# Side-chain changes in a nanobody against protease B inhibitor 2

The target is protease B inhibitor 2 from Phaffomycetaceae.

Target sequence: MSEKKSFIITLKEDATDPAIEKVKSFIKSIGGEISHEFSLIKGFSAKLPTTHVSSVEGDEAVATIEEDSEVHIQK

Starting nanobody (VHH), numbered sequentially rather than by an antibody scheme: QVQLVESGGGLVQAGGSLRLSCAASGFTSDDYVAAWYRQAPGKEREWVAAIFISDGVTKYADSVKGRFTISRDNAKNTVYLQMNSLKPEDTAVYYCYVYDGDSYWGQGTQVTVSA

Here is the predicted structure of the unmutated complex.
Amino acid sequence: MSEKKSFIITLKEDATDPAIEKVKSFIKSIGGEISHEFSLIKGFSAKLPTTHVSSVEGDEAVATIEEDSEVHIQK
Amino acid sequence: QVQLVESGGGLVQAGGSLRLSCAASGFTSDDYVAAWYRQAPGKEREWVAAIFISDGVTKYADSVKGRFTISRDNAKNTVYLQMNSLKPEDTAVYYCYVYDGDSYWGQGTQVTVSA
């Protein structure tokens, strides 16, 4: 079973709008979905199969990719 | 209208090779991503490889890196998947997929890898 999780993806400061759109198109092409685009930084959240995270991380426009896990909210 | 037609599937022994083709028509620009997916019996359809048609940048799922190569021939509007060192776990129906703002799927071509 392919499990999808939410990730926070940030783009490099010098990423162009076309490069950002290519990252979004790639995420769609691997079965992902863009959830929320950030207004203050170049980045967005997306749901994508965990088996394909490394392919997104390897894109030259991507600065960071981190799991957006809600299980860490308990104290 | 957009059409995607896969070909090249078949039966091959483990360690062998096959080349799949996806002929694409009906697109009005070169600005799309093409991909191959596969679906084994009883499993979810999974992404295998992608290529950006405009600049030829390629990406691969970890399970196929080093064994599969995606490529394009823009003059023929055709995308290829060269599959080498095939394993029984590569057995699946292989689908061509294109994303240009909308999603398009081919009908699929069967690849069977025997031990």

Every structure and outcome here is a computational prediction, and none comes from an experiment.

## CDR1 and CDR2 along the target helix

The first mutant combines Val33→His, Phe52→Asp and Asp55→Glu in the binder. In the starting design, our initial baseline, Val33 rests against target Ser29, Phe52 lies against target Lys22 and Phe26, and Asp55 forms a salt bridge with that same lysine. Compared with the baseline, the trio produces looser predicted binding. The model cannot place this mutant reliably on the target. Swapping two nonpolar side chains for polar ones is a plausible cause, but no single change can be blamed.

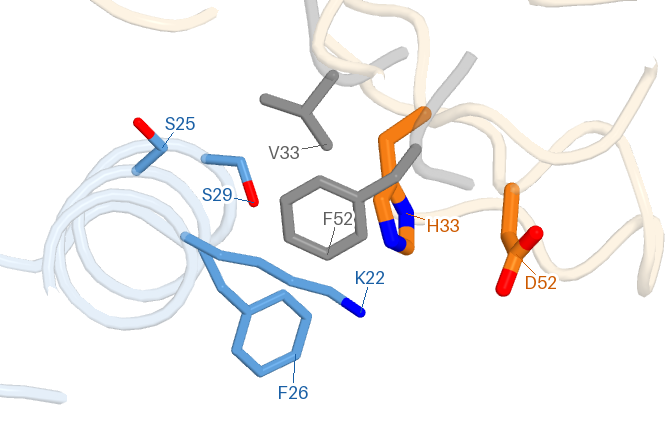
Val33→His and Phe52→Asp near target Lys22, Ser25, Phe26 and Ser29, with old side chains in gray, new ones in orange and target residues in blue. Each close-up shows one of several predicted models, with close polar atoms joined by dashes; the text goes by what most predictions agree on, which may be fewer bonds.

Phe52→Glu alone replaces the CDR2 ring that meets target Lys22 and Phe26. Following this change, the modelled complex shows impaired binding, with no dependable geometry. Glutamate could in principle pair with the lysine, but nonpolar contact with the helix seems to be worth more.

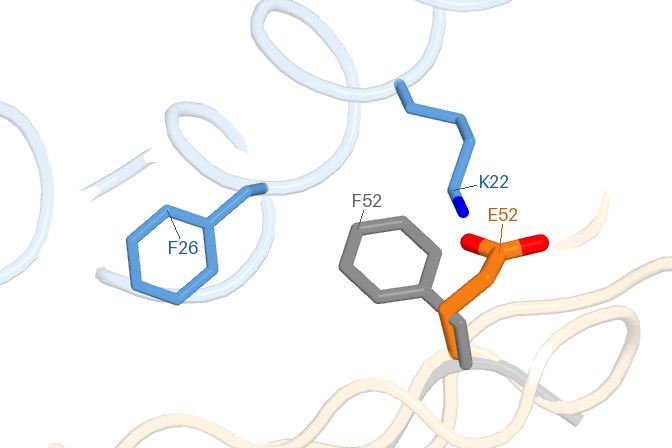
Phe52→Glu laid onto the earlier design's pose, with target Lys22 and Phe26.

In CDR1, Val33→Ile adds one carbon to the side chain touching target Ser29. This change should make binding tighter. Ile33 keeps Ser29 and also reaches target Ser25 and Phe26, although binder Tyr37 stops packing against Ser29. The longer nonpolar branch probably fills space between neighbouring turns of the helix. Ile33 joins the baseline.

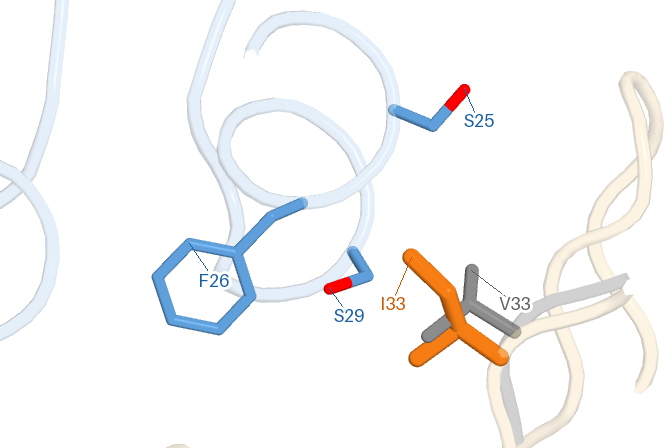
Val33→Ile with target Ser25, Phe26 and Ser29.

Lys59→Trp replaces a CDR2 lysine that leans on target Phe26 and forms a salt bridge with target Asp59. For this mutant, predicted binding deteriorates, and no trustworthy pose emerges. Presumably the bulky indole, among these particular CDR2 neighbours, cannot make up for the lost charge pair. The baseline keeps its lysine.

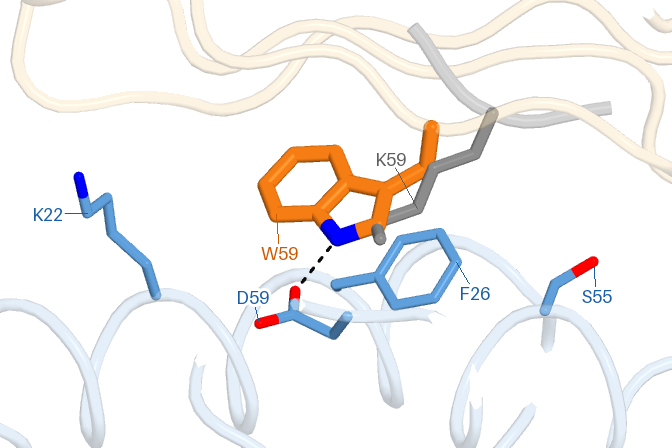
Binder Lys59→Trp with target Lys22, Phe26, Ser55 and Asp59.

Phe52→Gln puts an uncharged amide in place of the binder ring lying on target Lys22 and Phe26. As far as computed binding goes, it is strongly detrimental. There is no reliable structure to inspect, but since glutamine and glutamate both lose, negative charge cannot be the whole problem. The likelier common cause is the missing aromatic surface.

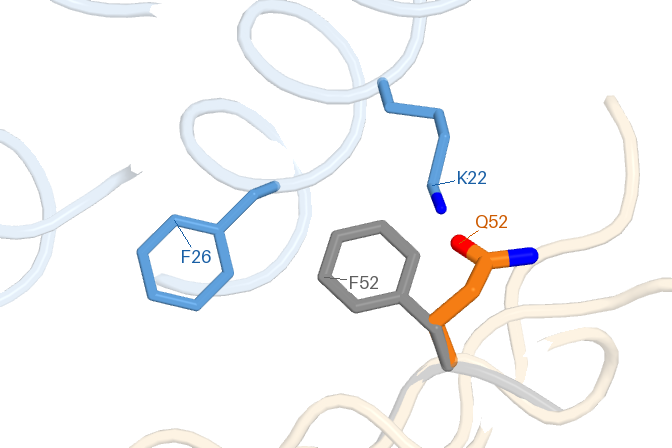
Phe52→Gln superimposed on the earlier design's pose, beside target Lys22 and Phe26.

Ile33→Gln alters the binder residue that now spans target Ser25, Phe26 and Ser29. Against the baseline, it produces much looser predicted binding, and the nanobody's placement becomes uncertain. Glutamine is long enough to reach the helix, so the trouble is probably the cost of burying a flexible polar group where a branched hydrocarbon fits. Ile33 stays.

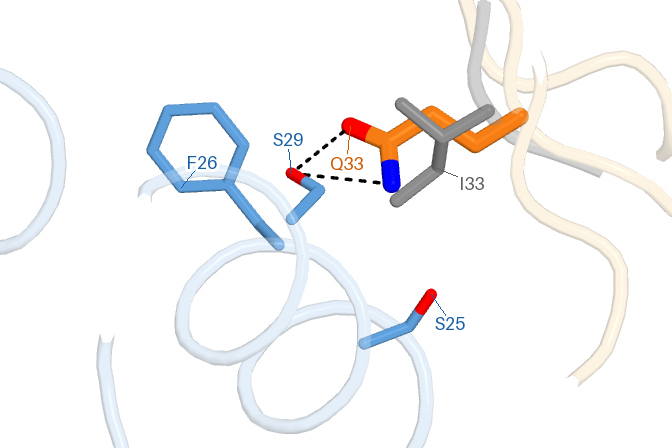
Ile33→Gln with target Ser25, Phe26 and Ser29.

## CDR3 and the other loops

The next mutant carries Asp31→Glu, Phe52→Trp and Ser103→Glu, one in each CDR. Of the old residues, only Phe52 touches the target consistently, at Lys22 and Phe26. Following these changes, the complex shows roughly unchanged predicted binding, so none is carried forward.

Trp52 retains both contacts and adds a hydrogen bond to target Ser25. Glu103 forms a salt bridge with target Lys28, whose backbone gains a hydrogen bond from binder Tyr97. Elsewhere, binder Trp47 and Tyr60 let go of target Ser55, and binder Asp62 loses its hydrogen bond to target Ser54. The gains and losses may simply cancel.

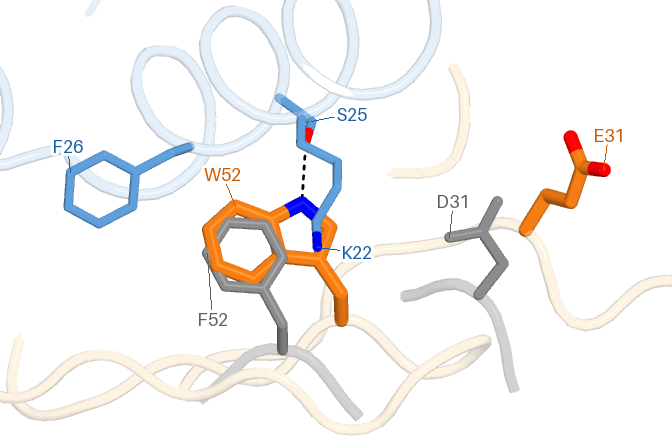
Phe52→Trp and Asp31→Glu, with target Lys22, Ser25 and Phe26.

Tyr99→Ser shortens a CDR3 residue that lies across target Ser25, Lys28 and Ser29. Adding this change to the baseline is expected to weaken binding. No convincing pose results. Serine keeps a hydroxyl but lacks the ring, which suggests that tyrosine's reach and broad face are what count. Tyr99 is retained.

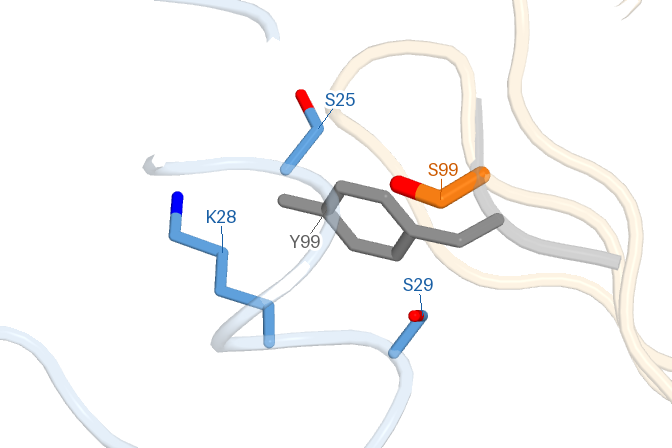
Tyr99→Ser with target Ser25, Lys28 and Ser29.

## The helix face from Pro18 to Phe26

Phe52→Trp, Val57→Ser and Lys59→Trp arrive together in CDR2. In the baseline, Phe52 touches target Lys22 and Phe26, Val57 has no lasting contact, and Lys59 meets target Phe26 and Asp59. For this mutant, binding is predicted to improve, and all three changes enter the baseline.

Trp52 now lies against target Lys22 and Ser25, Trp59 covers Lys22 and Phe26, and Ser57 hydrogen-bonds to Lys22. Binder Tyr37 regains its packing against target Ser29, while the contacts of binder Trp47, Tyr60 and Asp62 with target Ser54 and Ser55 are lost. The arrangement suits a lysine, whose hydrocarbon stem can rest on rings while its charged tip meets polar partners. Since Lys59→Trp loses on its own, its value apparently depends on one or both of the accompanying changes.

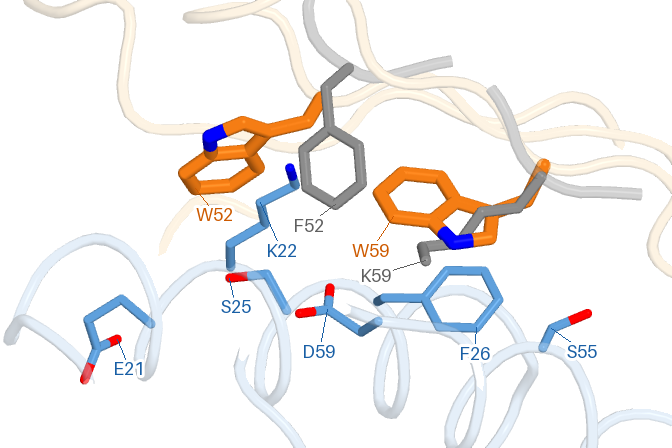
Binder Lys59→Trp and Phe52→Trp among target Glu21, Lys22, Ser25, Phe26, Ser55 and Asp59.

Asp31→Glu, this time alone, lengthens a CDR1 residue that has no consistent target contact. For predicted binding, the change is beneficial. Glu31 just grazes target Pro18. Its extra methylene may extend the interface along the helix, though so faint a contact is a thin explanation. Glu31 is carried forward.

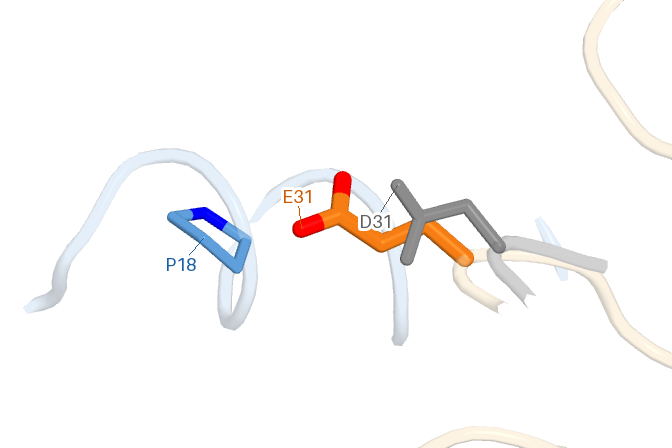
Asp31→Glu with target Pro18.

## CDR2 around target Lys22 and Phe26

Trp59→Lys restores the binder's original residue in place of the indole covering target Lys22 and Phe26. Compared with the baseline, it produces far looser computed binding.

Lys59 touches Phe26, recovers the salt bridge with target Asp59 and hydrogen-bonds to the backbone of target Ser55, but it does not contact Lys22. Binder Tyr37 and Ala50 pick up target Ile30 and Phe26 respectively, and Trp52 trades its packing against Ser25 for a hydrogen bond. It is tempting to read all these new contacts as progress, yet in this version of CDR2 a large ring over Lys22 and Phe26 seems to outweigh them.

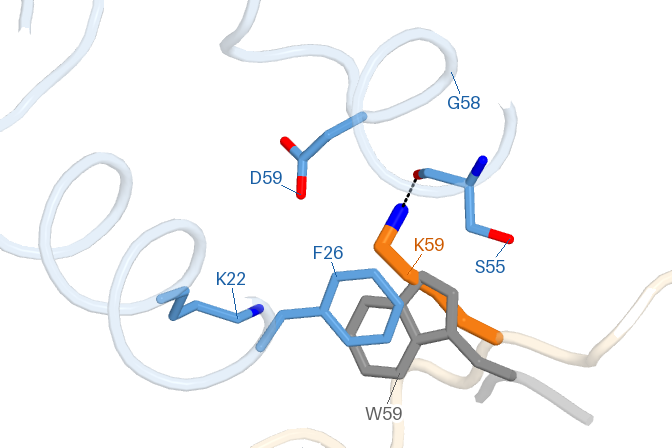
Binder Trp59→Lys with target Lys22, Phe26, Ser55, Gly58 and Asp59.

Trp59→Phe puts a smaller aromatic ring at the same spot beside target Lys22 and Phe26. After this change, the modelled complex binds less well. Phe59 holds on to Phe26 but loses Lys22. Aromatic character alone therefore looks insufficient, and the fused rings of tryptophan are probably needed to span both residues.

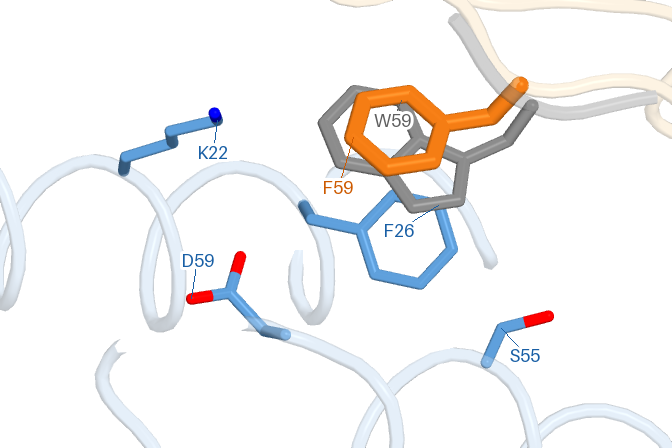
Binder Trp59→Phe with target Lys22, Phe26, Ser55 and Asp59.

Another mutant combines Trp52→Phe, Trp59→Lys and Ser103→Asp. Both tryptophans touch target Lys22, with Trp52 also on Ser25 and Trp59 on Phe26, while binder Ser103 has no regular partner. Together, these changes are expected to make binding much weaker. The model offers no dependable pose. Removing both indoles is the likely cause, given that Trp59→Lys is already costly alone, and the effect of Asp103 cannot be separated out.

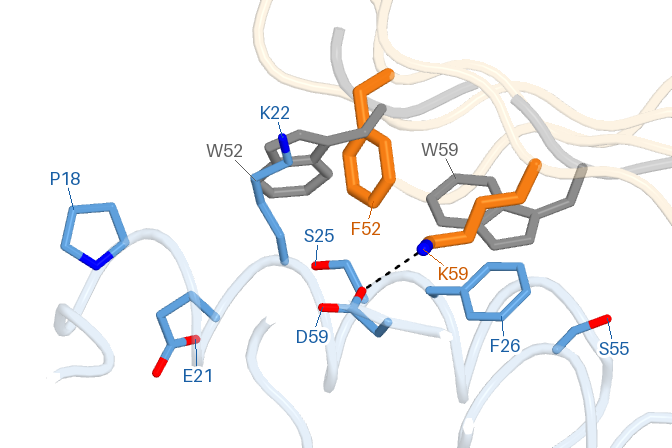
Binder Trp52→Phe and Trp59→Lys with target Pro18, Glu21, Lys22, Ser25, Phe26, Ser55 and Asp59.

Ala50→Met enlarges a CDR2 residue that only brushes target Ser29 in the baseline. For this mutant, predicted binding deteriorates sharply, and the complex has no well-defined arrangement. Crowding is a reasonable guess: methionine may not fit between the helix and the binder's surrounding large side chains. A light contact does not necessarily mean there is room to spare. Ala50 stays, as do both tryptophans.

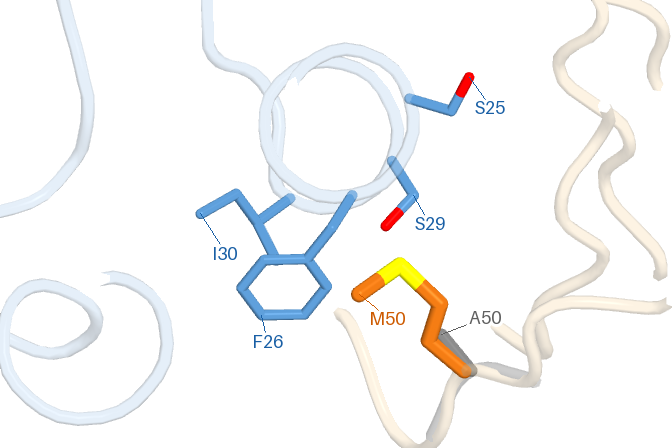
Ala50→Met laid onto the earlier design's pose, with target Ser25, Phe26, Ser29 and Ile30.

## The margins of CDR1 and CDR3

Tyr32→Arg and Asp100→Gln change two binder residues with no persistent target contact. In terms of predicted binding, the pair is beneficial, and both join the baseline. Neither new side chain settles against the target, although binder Trp52 gains a contact with target Glu21. Direct contacts at the changed positions do not explain the result. A shift in loop shape or the more positive net charge could contribute, and neither change can be credited alone.

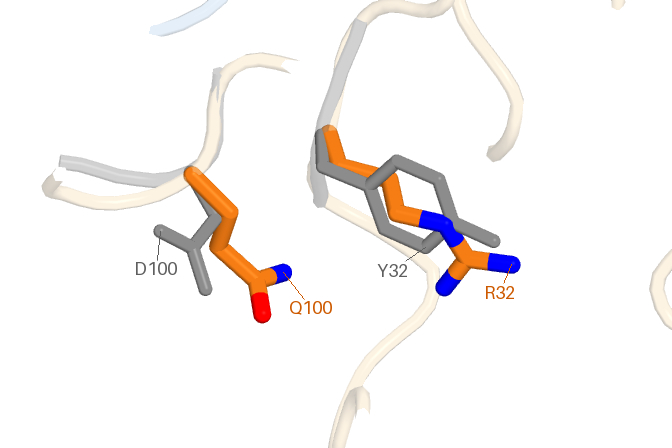
Tyr32→Arg and Asp100→Gln, with no target residue near enough to be drawn.

## Position 59 in CDR2

Trp59→Lys is now made in this updated baseline, where the indole still covers target Lys22 and Phe26. It produces far looser predicted binding. Lys59 touches Phe26 and pairs with target Asp59, while binder Glu44 gains a hydrogen bond to the backbone of target Ser2 and Trp52 gains one to target Ser25. However, position 59 loses Lys22, Glu31 leaves target Pro18, and Trp52 leaves target Glu21. Again, added polar contacts seem a poor trade for packing along the helix, and Trp59 is kept.

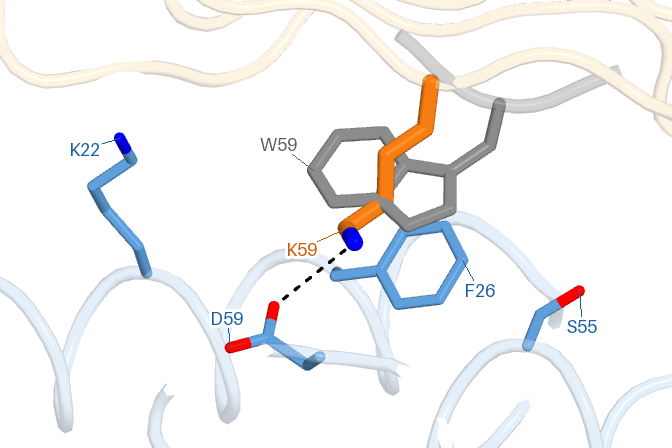
Binder Trp59→Lys beside target Lys22, Phe26, Ser55 and Asp59.

## The whole interface

The best design carries Asp31→Glu, Tyr32→Arg, Val33→Ile, Phe52→Trp, Val57→Ser, Lys59→Trp and Asp100→Gln. It is predicted to bind far better than the starting nanobody, and its interface is modelled with confidence.

Final sequence: QVQLVESGGGLVQAGGSLRLSCAASGFTSDERIAAWYRQAPGKEREWVAAIWISDGSTWYADSVKGRFTISRDNAKNTVYLQMNSLKPEDTAVYYCYVYQGDSYWGQGTQVTVSA

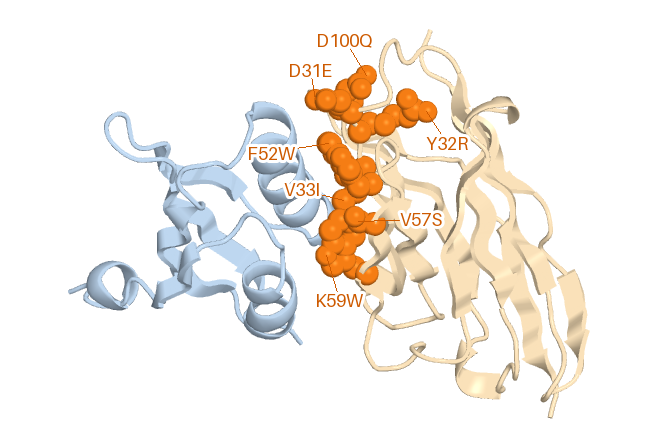
The whole final complex, with the target in pale blue, the binder in pale orange and side chains that differ from the start as orange spheres.

For this target, the predictions favor covering the helix from Pro18 to Ile30 with well-fitted nonpolar and aromatic side chains. Target Lys22 is the focal point, contacted by binder Trp52 and Trp59, with Asp55 supplying a salt bridge and Ser57 a hydrogen bond. Trp59 also covers target Phe26, and it is favored alongside Trp52 and Ser57 but not as a lone change to CDR2.

Farther along, the models prefer a branched hydrophobic residue at binder position 33, with isoleucine spanning target Ser25, Phe26 and Ser29. They also favor the ring of Tyr99 over target Ser25 and Lys28, and a small residue at binder position 50. Binder Tyr37 and Tyr97 meet target Ser29, Trp47 meets target Ile30 and His52, and Glu44 meets target Met1, though no mutant tests those four positions. At the edges, Glu31 and the Arg32 and Gln100 pair are favored for less certain reasons.

The predictions argue against putting glutamine at binder position 33, replacing the rings at 52 or 99 with smaller polar groups, or adding bulk at 50. Once CDR2 surrounds target Lys22, they also argue against shrinking Trp59 or trading it for a salt bridge to target Asp59.